# Nanobody variants against a Bacteroidales anti-sigma factor antagonist

The target was an anti-sigma factor antagonist from Bacteroidales.

Target sequence: MEKYEIHSVGSVLDSNTSGDEQAKIVALIEQGHSVALDLSGCSYVSSAGLRVMLYAFKLAKAKSRDVCLVGVSQEVKDVMHMTGFDKFFRFYQTLDELSQP

Starting nanobody, numbered sequentially rather than by an antibody scheme: EVQLLESGGGLVQPGGSLRLSCAASGFTLPVFSSSWVRQAPGKGPEWVSGIIPMVDLIYYADSVKGRFTISRDNSKNTLYLQMNSLRAEDTAVYYCAKLVFDTLYSPRLYRGQGTLVTVSS

Structure prediction before any mutation:
Amino acid sequence: MEKYEIHSVGSVLDSNTSGDEQAKIVALIEQGHSVALDLSGCSYVSSAGLRVMLYAFKLAKAKSRDVCLVGVSQEVKDVMHMTGFDKFFRFYQTLDELSQP
Amino acid sequence: EVQLLESGGGLVQPGGSLRLSCAASGFTLPVFSSSWVRQAPGKGPEWVSGIIPMVDLIYYADSVKGRFTISRDNSKNTLYLQMNSLRAEDTAVYYCAKLVFDTLYSPRLYRGQGTLVTVSS
């Protein structure tokens, strides 16, 4: 199982907040960590927020690390599976799921 | 009204080729991703290939990589799947799926009625 540093995203991830969030996530990846983005306290992720998460994935992969998303409903996970978006991220509902094989 | 219409399916021998098309209309917001998904008889849906324009990514399931090519023609609002070196295992109904977000928590997935591909001697 990949060992993740947990980063809790704020209530909104959009074009106004994404620069600050990107800087925090990048710092963790630059320190050599795989990152679990905990979205459980986040009520809104725009397309600008999705770009930050895809950028974080690309940066982590360049360092042989991973990014996963936590606090994503089963309905969203099913849609992401249908579109192959889970090829870039693993999607989880809870932090407890990170300790599953 | 959003509409997705797949075409190009049919009966083909192993080793043969087919090109699927998906004509799209009625979208009023940008499409986040466009995908091909297939469902073989008695099995669950299997994602095949996708395009995410925002990050210029084209990606494939391992089972089809090297044999299938996804492409699009934005002027015709049409998605394509070129399928080469077809195998019996590729027999399925192929669906075009398009994903639109307002936000990650309100995904809207549109899917067509599908086109049947049968690979058989």

Every structure and binding outcome here came from a model, and none was measured.

## Variant 1: Leu57 and Tyr59

The binder's CDR2 loop received isoleucine in place of Leu57 and phenylalanine in place of Tyr59. Both original residues touched target Phe88, and the tyrosine also hydrogen-bonded to the backbone of target Thr83.

The variant was predicted to engage the target less strongly than the starting design, which remained the running best. No reliable pose emerged, though losing the tyrosine hydroxyl was a plausible cost.

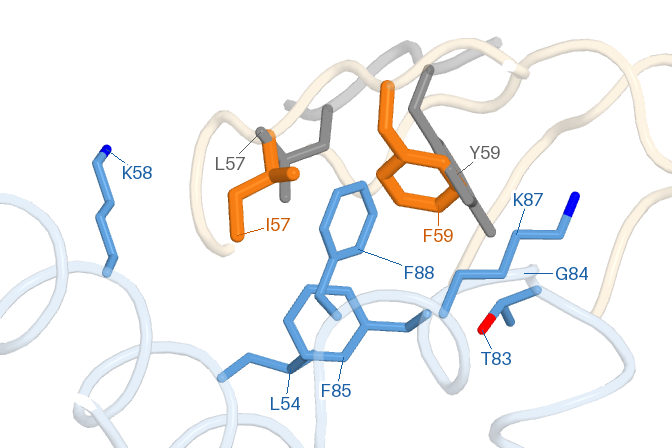
Phenylalanine in place of Tyr59 and isoleucine in place of Leu57 (old side chains gray, new ones orange), near target Thr83 and Phe88 (blue). The close-ups each come from a single predicted structure, whose polar contacts are dashed; the text goes by what most predictions agree on, which may be fewer bonds.

## Variant 2: Leu99 and Thr103

CDR3 took asparagine in place of Leu99, which rested on target Val79 and Thr83, and tyrosine in place of Thr103, which touched target Tyr44.

The variant lost a great deal of predicted affinity. The model could not place it confidently, but a polar amide may have suited the greasy valine poorly.

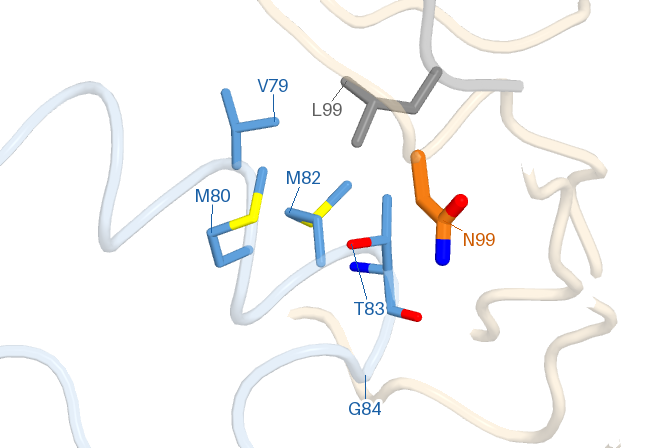
Asparagine in place of Leu99, overlaid on the earlier pose near target Val79 and Thr83.

## Variant 3: Ser35 and Leu57

Next came leucine in place of Ser35, a CDR1 residue that grazed target Met82 and Thr83, and methionine in place of Leu57, which leaned on target Phe88.

This variant showed better predicted binding and became the running best. The leucine settled against target Thr83, while the methionine kept the Phe88 contact. Fuller packing may have outweighed the loss of two contacts from the binder's framework, though neither substitution was tested alone.

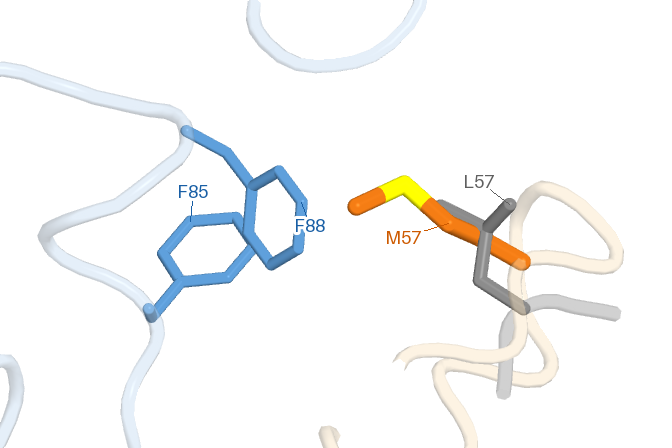
Methionine in place of Leu57, beside target Phe85 and Phe88.

## Variant 4: Leu29 and Leu104

The binder took tyrosine in place of Leu29, which had no lasting target contact, and glutamate in place of Leu104, which only brushed target Val45.

After these substitutions, the modelled binder held on more tightly, and both were carried forward. The glutamate hydrogen-bonded to target Ser15 and Ser46, and its backbone paired with that of target Ser47. A carboxylate accepts hydrogen bonds from serines as leucine cannot, which probably helped. The tyrosine found no steady partner, but an indirect contribution remained possible.

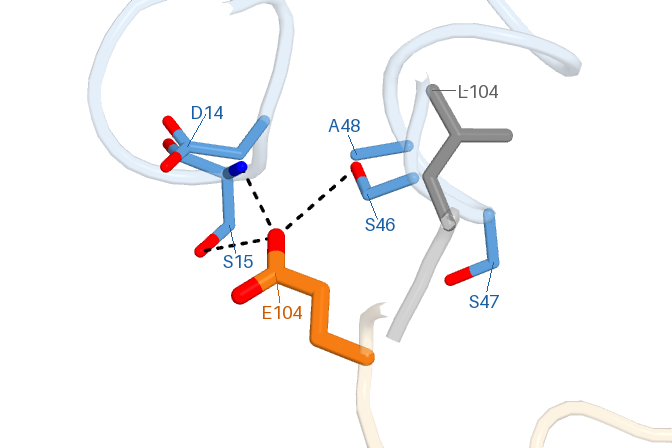
Glutamate in place of Leu104 near target Ser15, Ser46 and Ser47, with the old binder overlaid on the new pose.

## Variant 5: Ile52 and Val55

CDR2 received histidine in place of Ile52, which touched target Leu54 and Phe85, and isoleucine in place of Val55, which lay against target Leu54 and Tyr55.

The variant was predicted to engage far less strongly than the running best. The pose shifted: histidine bonded to the backbone of target Thr83, isoleucine reached target Phe57, Phe85 and Phe88, and binder Phe32 and Ser33 lost hold of Phe85. A polar ring may have fitted this hydrophobic patch badly.

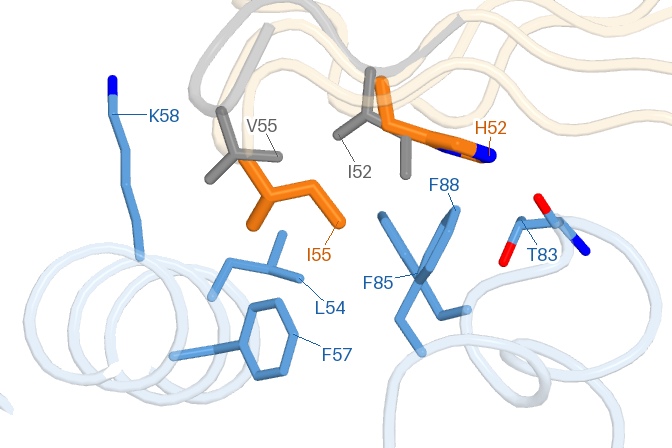
Isoleucine in place of Val55 and histidine in place of Ile52 near target Leu54 and Phe85, with the old binder overlaid on the new pose.

## Variant 6: Tyr29 and Met57

This variant put leucine in place of both Tyr29, which had no steady partner, and Met57, which touched target Phe57, Lys58 and Phe88.

It lost predicted affinity. Binder Leu57 kept both aromatic contacts but missed the lysine, and binder Glu104 lost its bond to the backbone of target Ser15. Either substitution could have been responsible.

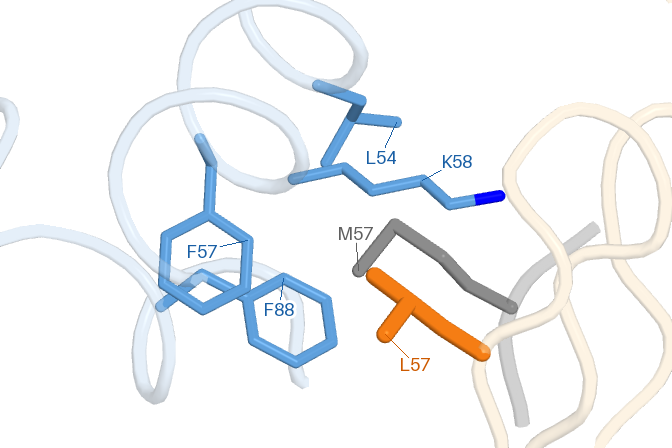
Leucine in place of Met57, near target Phe57, Lys58 and Phe88.

## Variant 7: Ile52, Phe101 and Tyr105

The binder received leucine in place of Ile52, threonine in place of Phe101 and methionine in place of Tyr105. On the target, the isoleucine had touched Leu54 and Phe85, the phenylalanine had covered Ser46, Ser47 and Leu50, and the tyrosine had hydrogen-bonded to Asp14.

Predicted binding was much poorer, with no dependable pose. Removing two aromatic rings from CDR3 may have sacrificed too much contact surface.

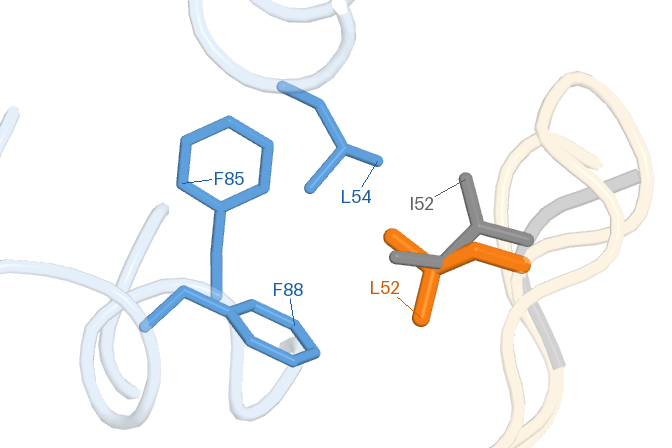
Leucine in place of Ile52, near target Leu54, Phe85 and Phe88.

## Variant 8: Phe32, Ser33 and Tyr105

The substitutions were leucine in place of Phe32, glutamine in place of Ser33 and phenylalanine in place of Tyr105. Binder Phe32 had spanned target Ser47, Leu50, Arg51, Leu54 and Phe85. The serine had also touched Phe85, and the tyrosine had bonded to target Asp14.

Afterward, the binder was expected to hold on far more loosely. Leucine reached only target Leu50, and the new phenylalanine, lacking a hydroxyl, left Asp14 for hydrophobic neighbors. These losses probably outweighed the glutamine's new hydrogen bonds to target Thr83.

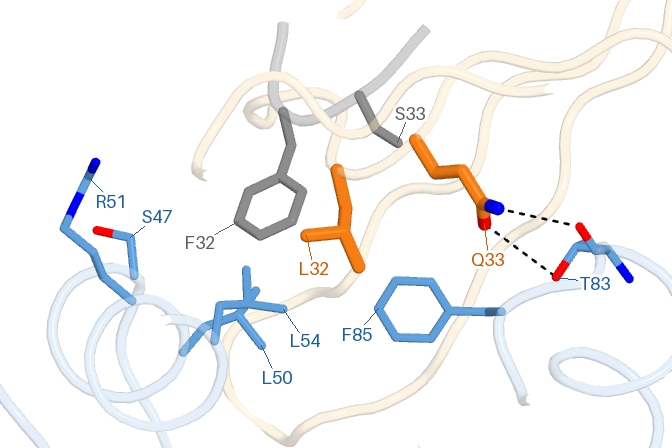
Leucine in place of Phe32 and glutamine in place of Ser33, near target Leu50, Thr83 and Phe85.

## Variant 9: Tyr29 and Ile52

Here the binder had leucine in place of Tyr29, which made no stable contact, and valine in place of Ile52, which sat against target Leu54 and Phe85.

In the model, it engaged less strongly than the running best. The valine traded target Leu54 for Phe88. As in variant 6, binder Glu104 loosened its grip on target Ser15, suggesting an indirect cost of removing Tyr29.

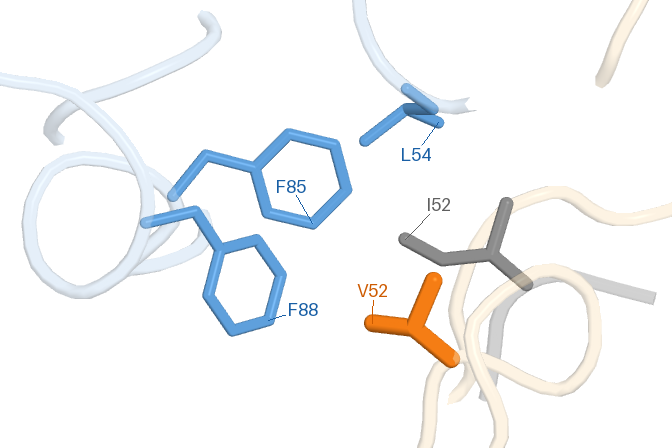
Valine in place of Ile52, near target Leu54, Phe85 and Phe88.

## Variant 10: Tyr59 and Tyr105

This variant carried glutamine in place of Tyr59 and leucine in place of Tyr105. The first tyrosine had covered target Thr83, Gly84, Phe85 and Phe88, and the second target Asp14, Tyr44 and Ser46.

Computed affinity fell sharply, and the pose was too uncertain to read. Each tyrosine had combined a broad ring with a hydrogen bond, a pairing that neither replacement was likely to reproduce.

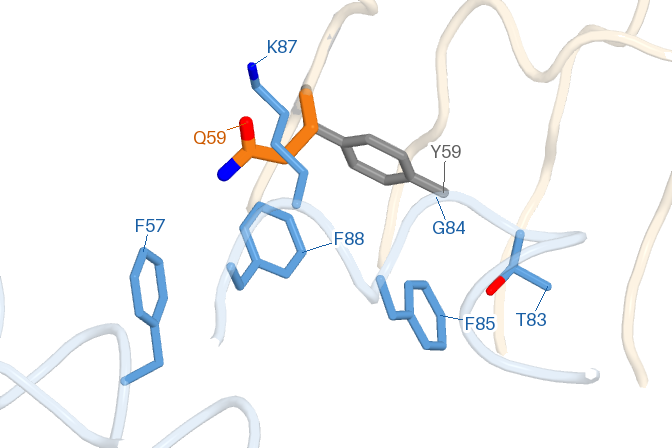
Glutamine in place of Tyr59, overlaid on the earlier pose near target Thr83, Phe85 and Phe88.

## Variant 11: Ile52, Met54 and Met57

CDR2 took valine in place of Ile52, serine in place of Met54 and leucine in place of Met57. On the target, the isoleucine had touched Leu54 and Phe85, the first methionine Arg51, and the second Phe57, Lys58 and Phe88.

The variant showed better predicted binding and became the running best. Valine and serine kept their predecessors' partners, while leucine met target Leu54 and Phe88. A small polar serine may have suited the charged arginine, but the contacts did not clearly explain the gain. The same valine and leucine had appeared separately in weaker variants, both of which lacked binder Tyr29 and Ser54.

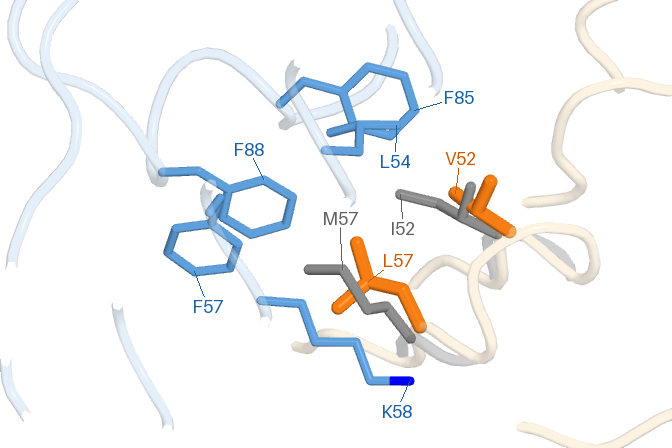
Leucine in place of Met57 and valine in place of Ile52, near target Leu54, Phe85 and Phe88.

## Variant 12: Ser33 and Leu35

CDR1 received arginine in place of Ser33, now only skimming target Thr83 and Phe85, and phenylalanine in place of Leu35, which pressed on that threonine.

With these substitutions, the modelled binder held on far more loosely. Arginine bonded to the backbone of target Thr83, binder Tyr59 lost its own bond there, and phenylalanine found no steady contact. The bulkier pair probably crowded the site.

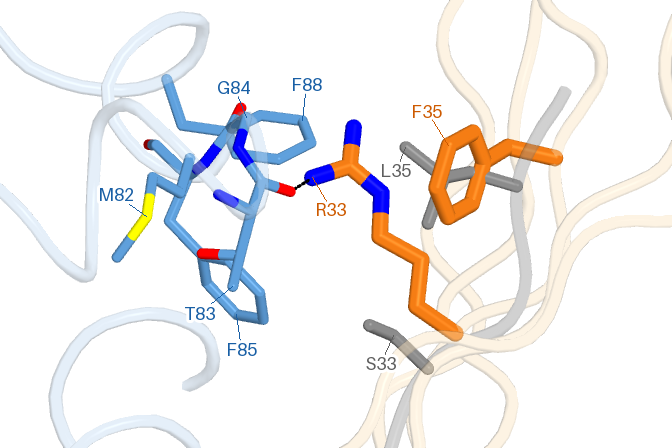
Arginine in place of Ser33 and phenylalanine in place of Leu35, near target Thr83, Gly84 and Phe85.

## Variant 13: Phe32 and Leu35

The binder took leucine in place of Phe32, which bridged the target's Leu50 helix and Phe85, and serine in place of Leu35, which touched target Thr83.

It was predicted to engage less strongly than the running best. The new leucine retained only target Ser47 and Arg51, and the serine hardly reached the target. Both smaller side chains likely left space unfilled.

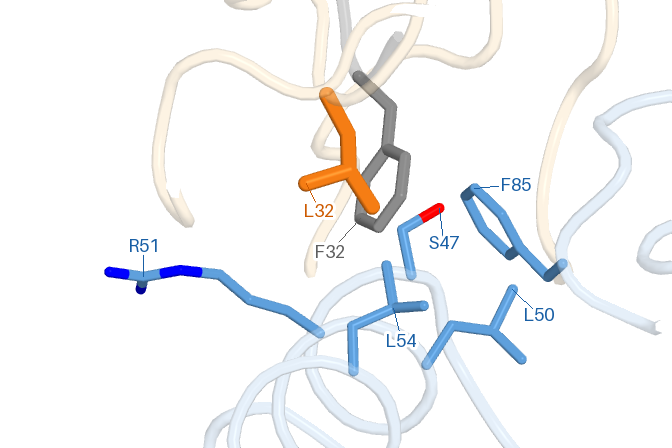
Leucine in place of Phe32, near target Ser47, Leu50, Arg51 and Phe85.

## Variant 14: Leu35 and Glu104

Next came asparagine in place of Leu35, the neighbor of target Thr83, and valine in place of Glu104, which bonded to target Ser15, Ser46 and Ser47.

The variant lost predicted affinity. Asparagine still touched the threonine, but valine made no lasting contact, so the missing serine hydrogen bonds seemed the likelier cause.

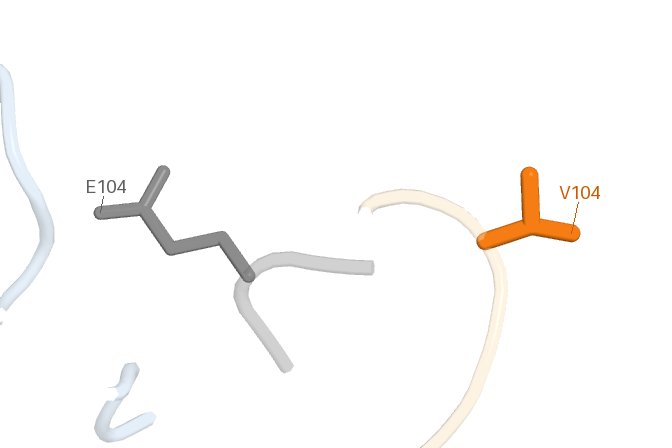
Valine in place of Glu104, with the old binder overlaid on the new pose and no target residue near enough to draw.

## Variant 15: Glu104 and Arg108

CDR3 received aspartate in place of Glu104, the partner of those three target serines, and threonine in place of Arg108, which had no steady contact.

Modelled binding was poorer. Aspartate bonded to target Tyr44, Ser46 and Ser47 but missed Ser15, perhaps because it is one carbon shorter. The salt bridge from binder Asp62 to target Lys87 also disappeared.

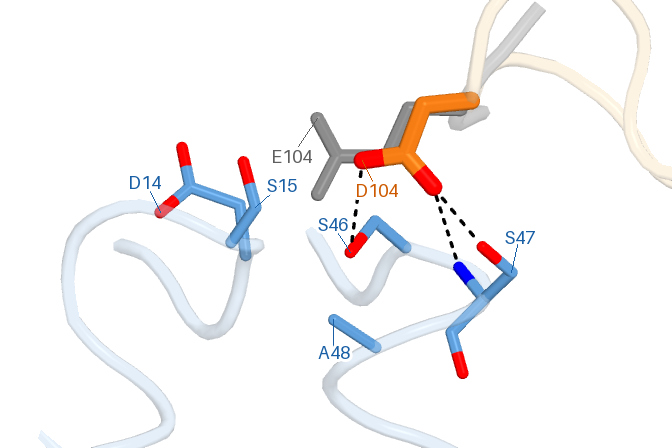
Aspartate in place of Glu104, near target Ser15, Ser46 and Ser47.

## Variant 16: Ser54, Phe101 and Glu104

The binder took tryptophan in place of Ser54, glutamine in place of Phe101 and tyrosine in place of Glu104. On the target, the serine had touched Arg51, the phenylalanine Ser46, Ser47 and Leu50, and the glutamate the serine cluster.

Afterward, the binder was predicted to hold on more loosely. Tryptophan and glutamine both met target Arg51, while tyrosine made only a backbone hydrogen bond to target Tyr44. These apparently did not make up for the lost packing and serine bonds.

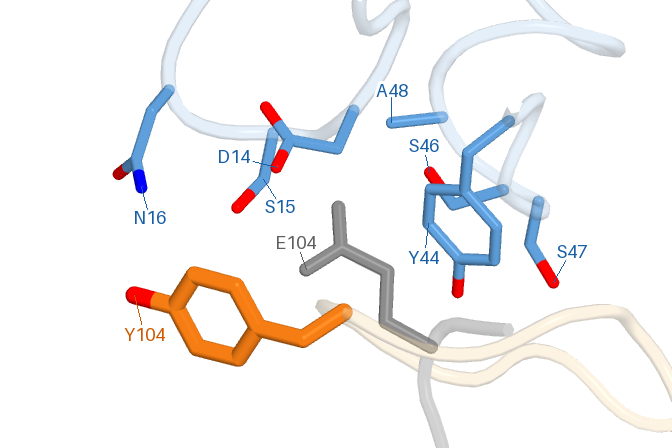
Tyrosine in place of Glu104, near target Ser15, Tyr44 and Ser46.

## Variant 17: Val55, Leu99 and Leu109

The substitutions were tryptophan in place of Val55, isoleucine in place of Leu99 and tyrosine in place of Leu109. On the target, the valine had rested on Arg51 and Tyr55, the first leucine on Val79 and Thr83, and the second on Met82.

In the model, this variant engaged far less strongly than the running best. All three new residues made contact, but isoleucine missed target Val79, and binder Phe32 and Val52 both lost target Leu54. The tryptophan now lay against that leucine and may have displaced them.

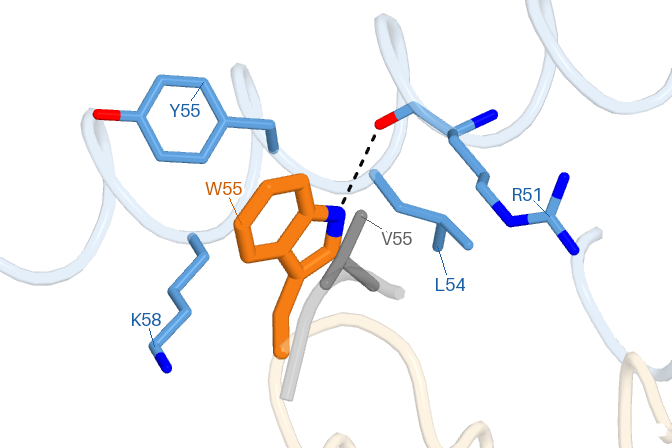
Tryptophan in place of Val55, near target Arg51, Leu54, Tyr55 and Lys58.

## Variant 18: Ser54 and Leu57

CDR2 received glutamate in place of Ser54, beside target Arg51, and asparagine in place of Leu57, which touched target Leu54 and Phe88.

Predicted affinity dropped steeply. Without a trustworthy pose, there was no evidence of a salt bridge to the arginine. Placing an amide against two hydrophobic residues may have been costly.

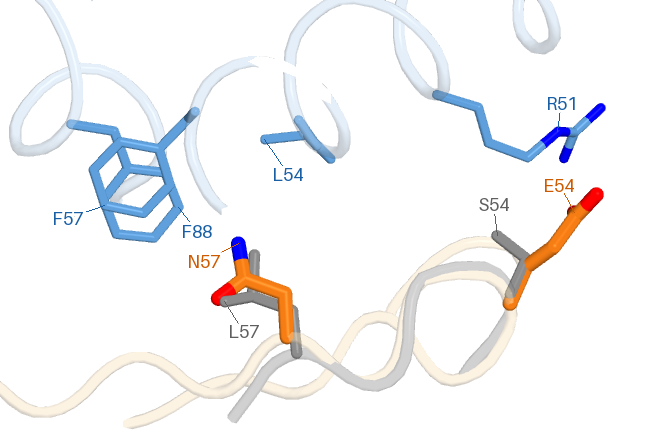
Asparagine in place of Leu57 and glutamate in place of Ser54, overlaid on the earlier pose near target Arg51, Leu54 and Phe88.

## Variant 19: Phe32 and Tyr59

The binder took methionine in place of Phe32, which spanned the target's Leu50 helix and Phe85, and aspartate in place of Tyr59, which bonded to target Thr83 and covered Gly84, Phe85 and Phe88.

The variant showed much poorer predicted binding. Methionine missed target Arg51 and Leu54, aspartate touched only target Phe88, and binder Asp62 lost its salt bridge. Reduced packing and a charge beside a hydrophobic patch probably both hurt.

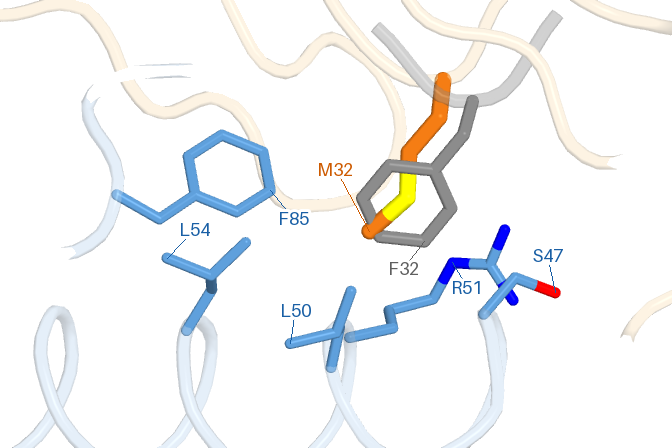
Methionine in place of Phe32, near target Leu50, Arg51, Leu54 and Phe85.

## What the predictions favored

Variant 11 was the overall best, with far better predicted binding than the start and a moderately confident interface. It carried tyrosine in place of Leu29, leucine in place of Ser35, valine in place of Ile52, serine in place of Met54 and glutamate in place of Leu104.

Final sequence: EVQLLESGGGLVQPGGSLRLSCAASGFTYPVFSSLWVRQAPGKGPEWVSGIVPSVDLIYYADSVKGRFTISRDNSKNTLYLQMNSLRAEDTAVYYCAKLVFDTEYSPRLYRGQGTLVTVSS

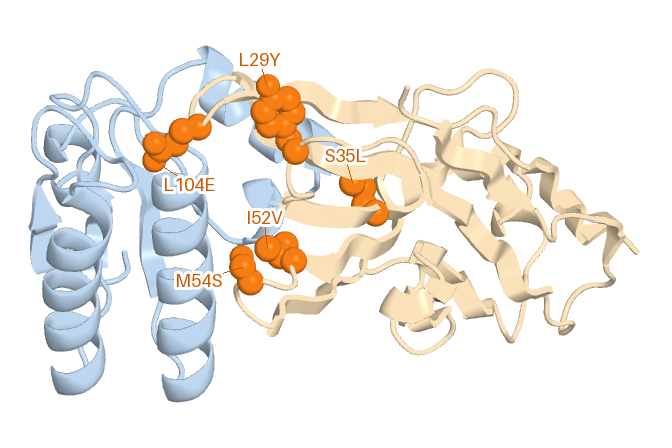
The final complex, with the target pale blue, the binder pale orange and side chains that differ from the start as orange spheres.

The predictions favored a binder that covered the hydrophobic surface of target Leu50, Leu54, Phe85 and Phe88. That meant aromatic Phe32 and Tyr59 on the binder, with modest nonpolar side chains at 52, 55 and 57. Around target Thr83, they favored packing from binder Leu35 and Leu99 and a hydrogen bond from Tyr59.

At the polar edge, they favored binder Glu104 against the target's serines and binder Tyr105 against target Asp14. Binder Tyr29 and Ser54 accompanied gains, though their roles stayed unclear.

Because substitutions always came in groups, each preference was an inference. On that evidence, the predictions argued against removing the binder's aromatic rings at 32, 59, 101 and 105, putting polar groups at 52, 57 or 99, crowding 33, 35 or 55 with large side chains, and shortening or neutralizing Glu104.